Biochemist: The target is a VapC family toxin from a Paracoccus type II toxin-antitoxin system: MNYLIDTHLLLWAAFGADRLPDRARAIMAEPRHRLWFSAASIWEVSIKRALDRPDFRVDPGVLRAGLLSNDYHELPVEGRHCLALTALPALHSDPFDRMLLAQAITEGLILLTADRAIGRYGGPVEMV

The starting design is a 91-residue minibinder: MVEEKVEELLRIVERIVRRNPGKDRSEIFEEIFREFDKFDVDELEKVLAYLEARSSDDDDDIRQLLIFALNEYLNFYKIKAERREQRRRRQ

Backbone model:
């Protein structure tokens, strides 16, 4: 199975692995699965870091380095992913979540997420 | 004993930083993680515990880099160890 891992789960894998939901941990630990992260998730972390919040100190470059060093595959954001957004229902959702779902649809990946709002889109989403 | 390992790791991180002037943090951390692969994970865990027990806002940049790198490495290690265990069971 090819999983696109959402931003929150990536952050937990890198910086709070004990907080991963049991199902997410089982999926991410399964050696037959290929794990992907989107450049959109790196962009989201970059935006949160730029806001200089006291409770958010994650360096996006360090997150990316850790992911690549641990056999996660990077998915760039391409124009066709951006166009795929037009096919999504007009629901109230985070623009980064919408991009991740559009990429999962376009690339034939399963979006792994704990965010119930994303699960309501009905696409290739696995809830944890 | 742990203090000697702490000093060794600090020297490794400092050398990597000095050898890579102008490099971004992602490149530096990739090299640091490769060096951590050479150590026993139990030793890395003890070093992290030692450093965190003595952590302060006044810590120098190299010490803070080592703490952060150890934290990320060990978090990914927990998942990675489970993947290797599952692979062995299938062979």
């Amino acid at each position: 199975m090819n999983y696109l891992i959402d931003t929150h789960l990536l952050l937990w894998a890198a910086f709070g692995a004990d907080r991963l939901p049991d199902r997410a941990r089982a999926i991410m630990a399964e050696p037959r699965h290929r794990l992907w992260f989107s450049a959109a998730s790196i962009w989201e972390v970059s935006i949160k870091r730029a806001l200089d919040r006291p409770d958010f100190r994650v360096d996006p470059g360090v997150l990316r380095a850790g992911l690549l060093s641990n056999d996660y595959h990077e998915l760039p954001v391409e124009g066709r992913h951006c166009l795929a957004l037009t096919a999504l229902p007009a629901l109230h959702s985070d623009p980064f979540d919408r991009m991740l779902l559009a990429q999962a649809i376009t690339e034939g990946l399963i979006l792994l997420t704990a965010d119930r709002a994303i699960g309501r889109y009905g696409g290739p989403v696995e809830m944890v | 004993m742990v203090e000697e390992k702490v000093e060794e790791l600090l020297r490794i991180v400092e050398r990597i930083v000095r050898r890579n002037p102008g490099k971004d943090r992602s490149e530096i951390f990739e090299e640091i993680f490769r060096e951590f692969d050479k150590f026993d994970v139990d030793e890395l865990e003890k070093v992290l515990a030692y450093l965190e027990a003595r952590s302060s806002d006044d810590d120098d940049d190299i010490r803070q880099l080592l703490i952060f790198a150890l934290n990320e490495y060990l978090n990914f290690y927990k998942i990675k160890a489970e993947r290797r265990e599952q692979r062995r069971r299938r062979q």

How does it sit?

Structural biologist: Every structure and binding outcome here is computed, not measured. The binder's second helix lies along the target from Asp59 to Gly66. Its fourth runs past the target's Ala13 to Asp18 and on toward Glu30, with binder Phe76 and Ile79 against largely nonpolar patches.

Biochemist: Take K80E+E82D. Binder Lys80 grazes target Asn70, and binder Glu82 grazes target Arg25 and Ala29.

Structural biologist: That mutant is predicted to impair binding greatly, leaving no reliable docking. Such faint contacts don't explain it.

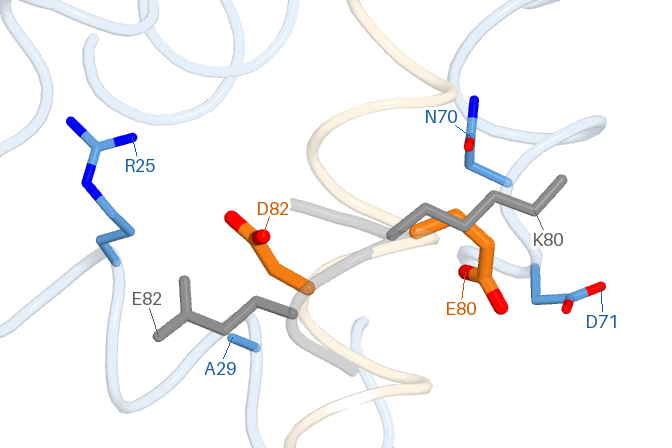
K80E+E82D near target Arg25, Ala29 and Asn70, with old side chains gray, new ones orange and target residues blue. The close-ups each come from a single predicted structure, whose polar contacts are dashed; the text counts only contacts that most of the models share.

Biochemist: What about R25P+K78I? Binder Arg25 forms a salt bridge with target Asp59, and binder Lys78 with target Asp18.

Structural biologist: Predicted binding is severely impaired, with no dependable placement. Both charge pairs are removed, and proline may also distort the helix.

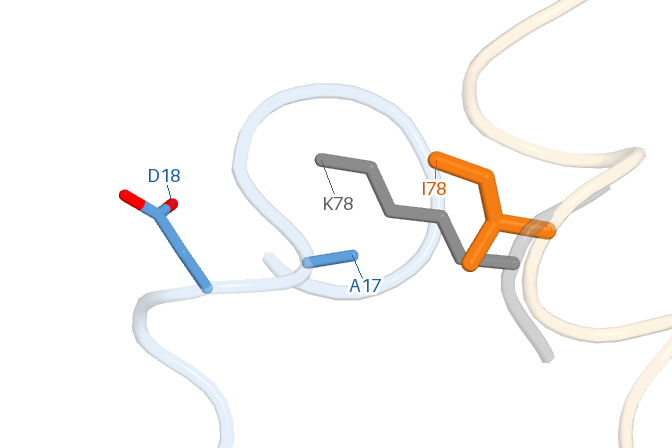
K78I beside target Ala17 and Asp18.

Biochemist: And F33I+R90Y? Binder Phe33 rests on target Gly66, while binder Arg90 pairs with target Glu30 near the like-charged Arg32.

Structural biologist: Predicted binding hardly moves. Ile33 makes no lasting contact and binder Phe68 loses its packing, but Tyr90 hydrogen-bonds to target Glu30 and lies against Arg32. Gains and losses may cancel.

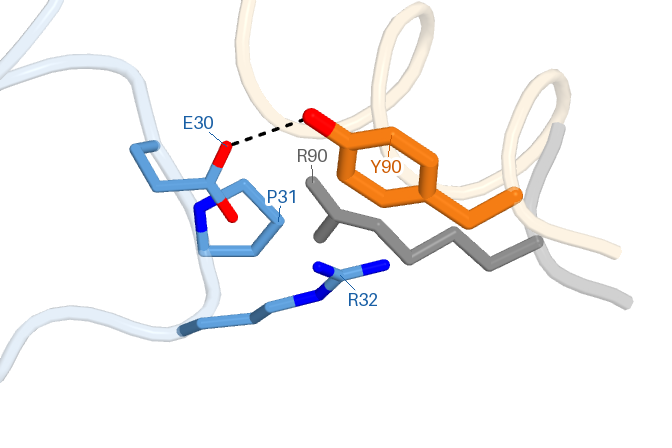
R90Y with target Glu30, Pro31 and Arg32.

Biochemist: In F76A+I79V, binder Phe76 starts among target Ala13, Ala14, Gly66, Leu67, Asn70 and Tyr72. Binder Ile79 meets target Ala13, Leu20, Met28 and Ala29.

Structural biologist: This is predicted to impair binding heavily, and the docking becomes uncertain. Shrinking both side chains probably hollows out the hydrophobic centre.

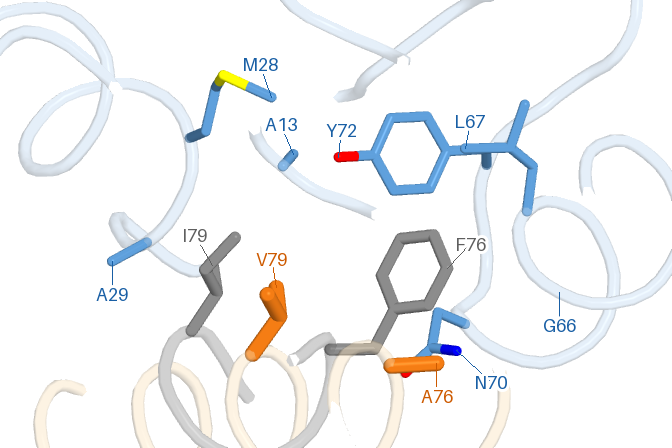
F76A+I79V with target Ala13, Met28, Leu67 and Tyr72.

Biochemist: R25K+R83L alters that Asp59 partner, plus binder Arg83, which touches target Ala29 and hydrogen-bonds to the backbone of Met28 and Glu30.

Structural biologist: A large impairment is predicted, without a trustworthy pose. Leucine cannot make those hydrogen bonds, and lysine keeps the charge but has less reach. Either could matter.

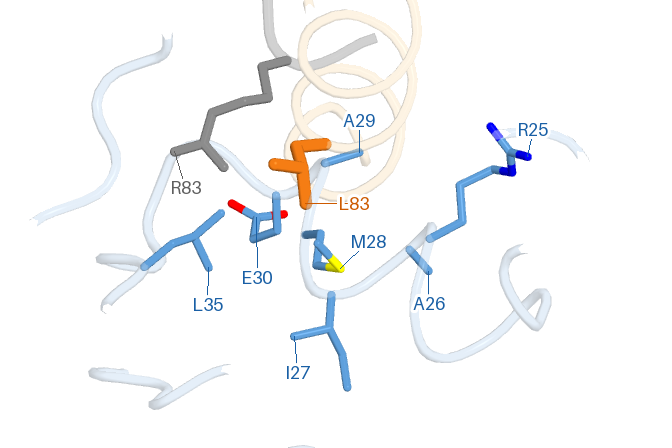
R83L, overlaid on the earlier design's pose, near target Met28, Ala29 and Glu30.

Biochemist: How about S26N+R83I? Binder Ser26 sits against target Gly61, and Arg83 has those backbone bonds.

Structural biologist: It too is predicted to impair binding sharply, with no settled position. Losing Arg83 is the common thread, though asparagine might also crowd Gly61.

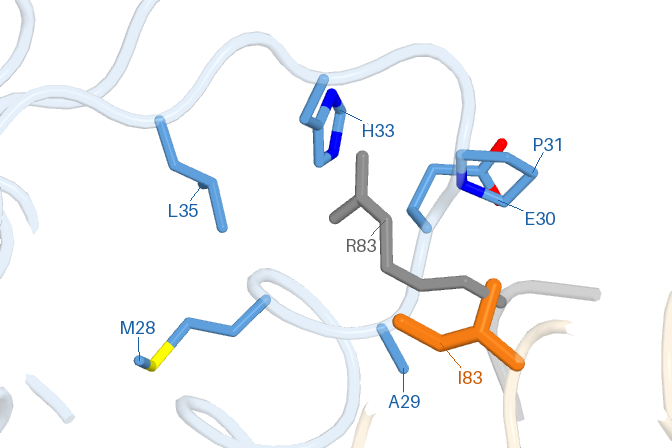
R83I near target Met28, Ala29 and Glu30.

Biochemist: Then N75Q+R87K. Binder Asn75 nestles against target Ala14, Phe15 and Ala17, hydrogen-bonding to Ala17's backbone. Binder Arg87 just brushes target Pro31.

Structural biologist: Conservative as they look, the changes are predicted to impair binding greatly, and no clear pose emerges. Glutamine may be too long for that backbone bond.

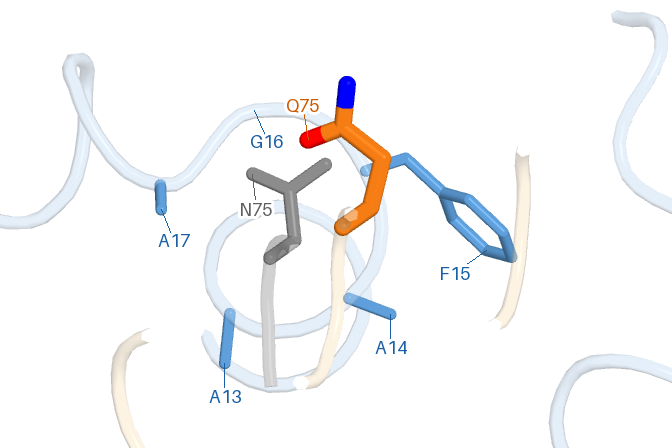
N75Q beside target Ala14, Phe15 and Ala17.

Biochemist: E82N+R90K replaces the binder glutamate skimming target Arg25 and Ala29, and the arginine paired with target Glu30.

Structural biologist: Binding is predicted to stay about level. Asn82 leans on target Arg25 and Lys90 finds no stable partner, so that outlying salt bridge seems dispensable.

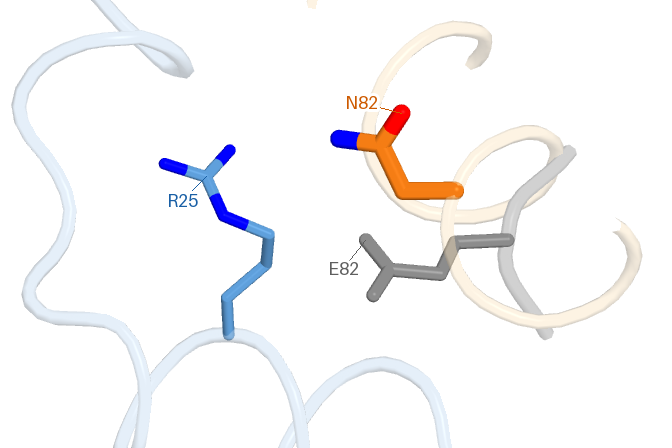
E82N beside target Arg25, with the old binder overlaid on the new pose.

Biochemist: What of E30M+L48Y? Binder Glu30 lies on target Ala65, while binder Leu48, in the third helix, has no regular target contact.

Structural biologist: The pair is predicted to improve binding and becomes the best design so far. Met30 reaches target Leu68 as well as Ala65, and binder Ser26 now hydrogen-bonds to target Gly61's backbone. Methionine plausibly suits this nonpolar patch better than a carboxylate. Tyr48 stays off the target, but could contribute indirectly.

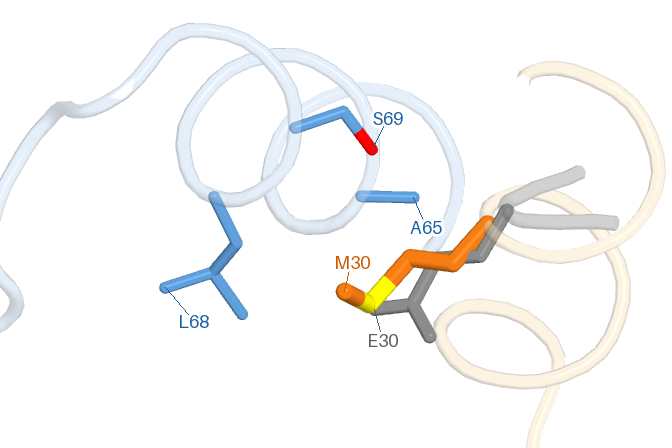
E30M with target Ala65, Leu68 and Ser69.

Biochemist: On that background, R83W+R90Y? Binder Arg83 now only grazes target Ala29 and Pro31, and Arg90 has no consistent contact.

Structural biologist: Predicted binding is badly impaired, with no credible docking. Tyr90 was tolerated earlier, so suspicion falls on the bulky tryptophan, though Arg83's light contacts explain little.

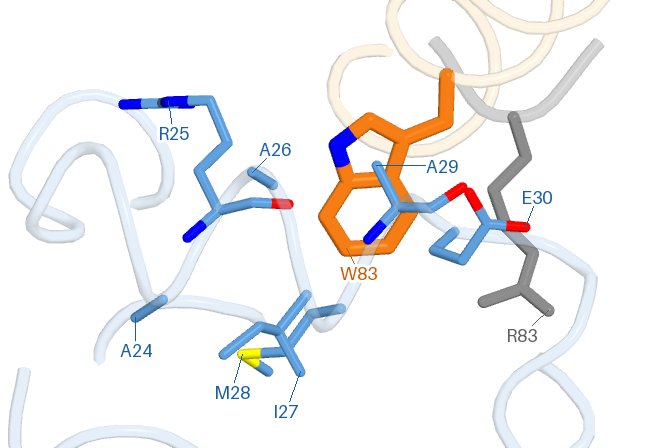
R83W, overlaid on the earlier design's pose, near target Met28, Ala29 and Glu30.

Biochemist: And F68L+N75V? Binder Phe68 covers target Phe15 and Val62, and Asn75 holds target Ala17's backbone.

Structural biologist: The prediction is a severe impairment and an unresolved pose. Valine cannot offer asparagine's hydrogen bond, although the smaller Leu68 could share the blame.

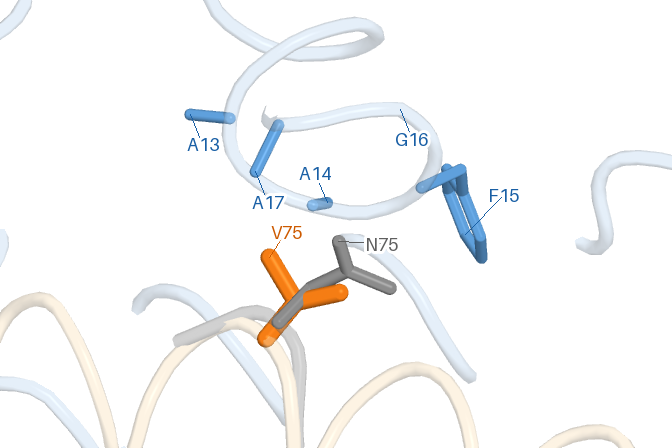
N75V beside target Ala14, Phe15 and Ala17.

Biochemist: With N71V+R90I, binder Asn71 begins just touching target Ala14 and Phe15, and Arg90 is unengaged.

Structural biologist: Predicted binding is essentially unchanged. Val71 settles against target Phe15 and Ile90 stays free; the extra packing apparently adds little.

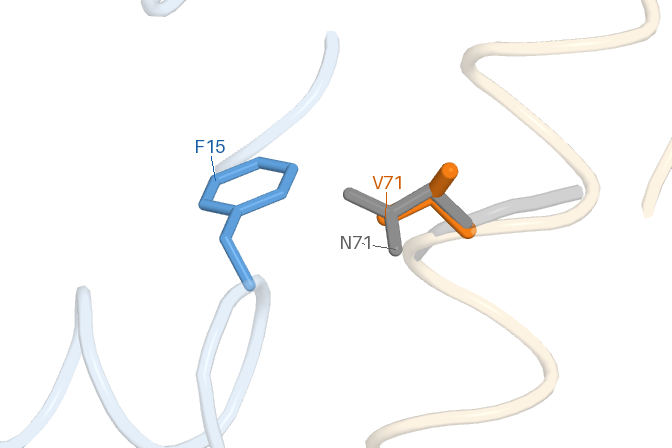
N71V beside target Phe15.

Biochemist: N75T+K80Q changes the binder asparagine at target Ala17, and Lys80, which now hydrogen-bonds to target Asn70.

Structural biologist: That is predicted to impair binding greatly, again without reliable docking. Threonine is polar but may fall short of the backbone. Still, both mutants replacing Lys80 fare badly too.

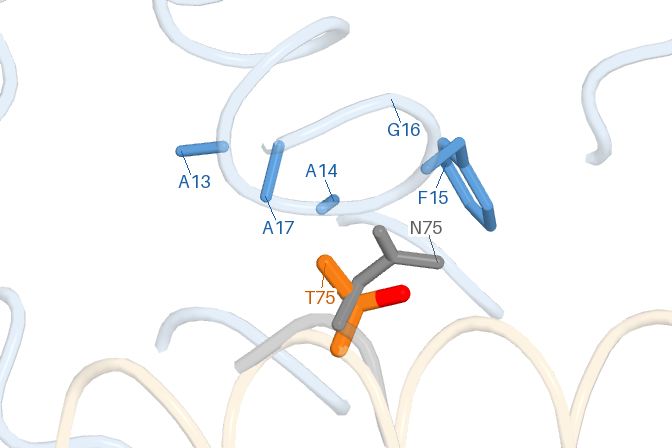
N75T beside target Ala14, Phe15 and Ala17.

Biochemist: What about F68N+E72V? Binder Phe68 and Glu72 both contact target Phe15 and Val62, and Glu72 also meets Ala14.

Structural biologist: Together they are predicted to improve binding greatly, making this the best design so far. Val72 keeps the glutamate's partners, while Asn68 only skims target Asp59 and Val62. Binder Arg25 gains packing on target Gly61, and binder Phe29 on Asp59. Removing a charge from a hydrophobic patch likely helps, but neither change is tested alone.

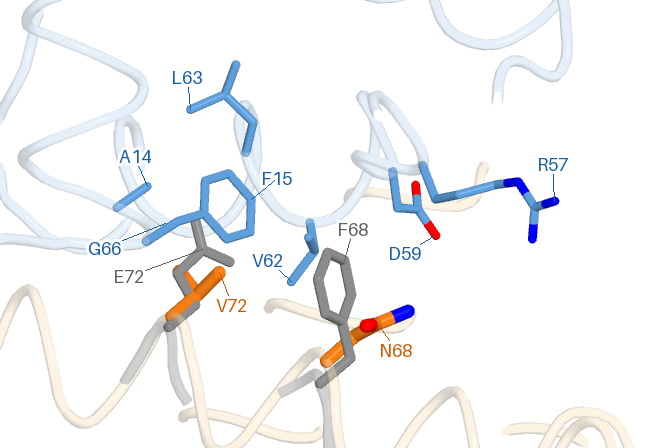
F68N+E72V with target Ala14, Phe15, Asp59 and Val62.

Biochemist: From there, M30N+E82Y? Binder Met30 covers target Ala65 and Leu68, and binder Glu82 now forms a salt bridge with target Arg25.

Structural biologist: The mutant is predicted to impair binding. Asn30 hydrogen-bonds to target Ser69, and Tyr82 hardly reaches target Ala29. One polar bond probably cannot repay the lost packing and charge pairing.

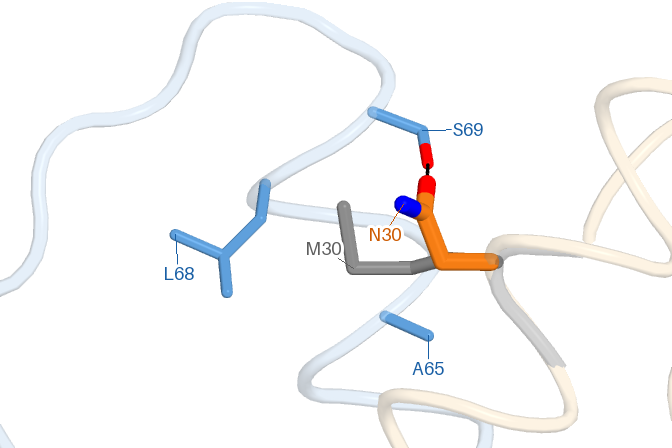
M30N with target Ala65, Leu68 and Ser69.

Biochemist: And R25Q+F76Y? Binder Arg25 pairs with target Asp59 and lies on Gly61, while Phe76 fills the pocket by target Leu67.

Structural biologist: Here too, predicted binding is impaired. Gln25 loses the salt bridge and only brushes Gly61; Tyr76 keeps the pocket contacts except Leu67. The missing charge or the added hydroxyl could be responsible.

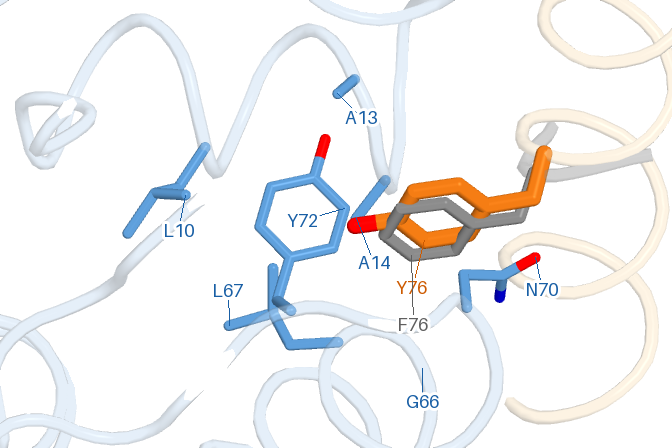
F76Y among target Ala13, Ala14, Leu67 and Tyr72.

Biochemist: Consider L51A+I79V. Binder Leu51 lies away from the target, and Ile79 touches target Ala13, Ala17, Leu20 and Ala29.

Structural biologist: Little difference in binding is predicted. Ala51 remains out of contact, and Val79 touches its patch only lightly. That tolerance suggests F76A drove the earlier loss, albeit on another background.

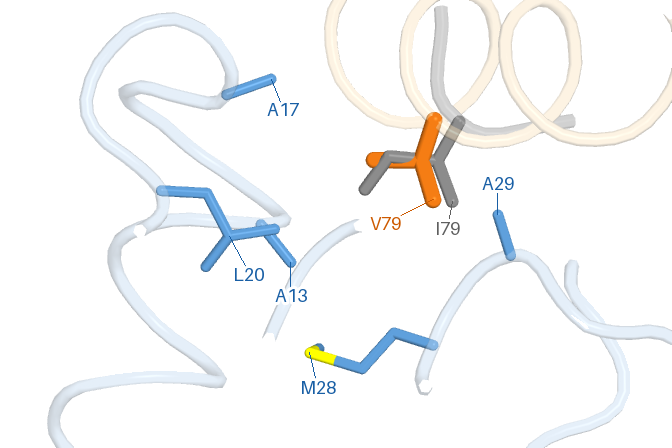
I79V with target Ala13, Ala17, Leu20 and Ala29.

Biochemist: And N68S+K78R? Binder Asn68 skims target Asp59 and Val62, and Lys78 pairs with target Asp18.

Structural biologist: Predicted binding holds roughly steady. Ser68 grazes Val62 and Arg78 scarcely reaches Asp18, so that salt bridge appears not to be essential.

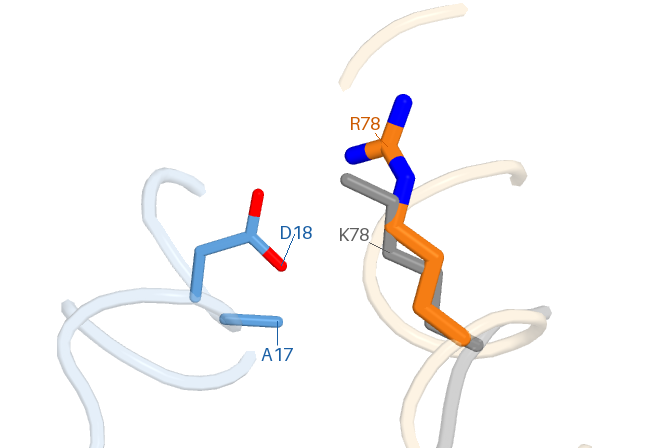
K78R beside target Ala17 and Asp18.

Biochemist: Which design comes out best overall?

Structural biologist: The one carrying E30M+L48Y+F68N+E72V, predicted to improve binding greatly over the start: MVEEKVEELLRIVERIVRRNPGKDRSEIFMEIFREFDKFDVDELEKVYAYLEARSSDDDDDIRQLLINALNVYLNFYKIKAERREQRRRRQ

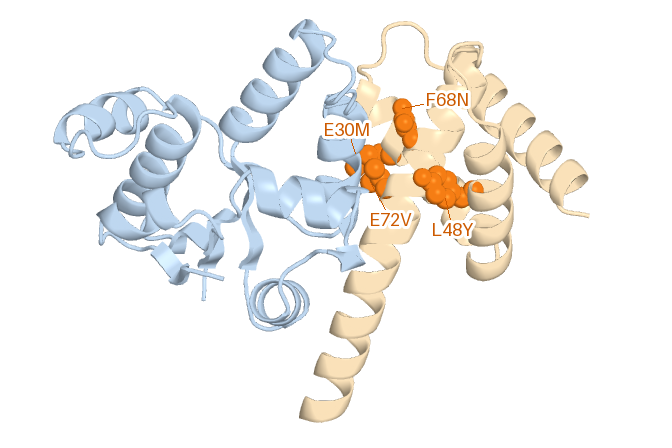
The final complex, with target pale blue, binder pale orange and changed side chains as orange spheres.

Biochemist: So what does this target want?

Structural biologist: The predictions favor a hydrophobic centre on the binder: Phe76 in the pocket by target Leu67, Val72 against target Phe15 and Val62, and Met30 over target Ala65 and Leu68. Position 79 accepts isoleucine or valine, and 68 can be small and polar.

Around that centre, they favor keeping binder Asn75 for the target's backbone, Arg25 for target Asp59, and Arg83, probably with Lys80. Every mutant replacing one of these fares worse, though always with a second change present. Binder positions 71 and 90 look forgiving. The things to avoid are carboxylates on the nonpolar patches, a small residue at 76, and assuming that a similar side chain can stand in for Asn75.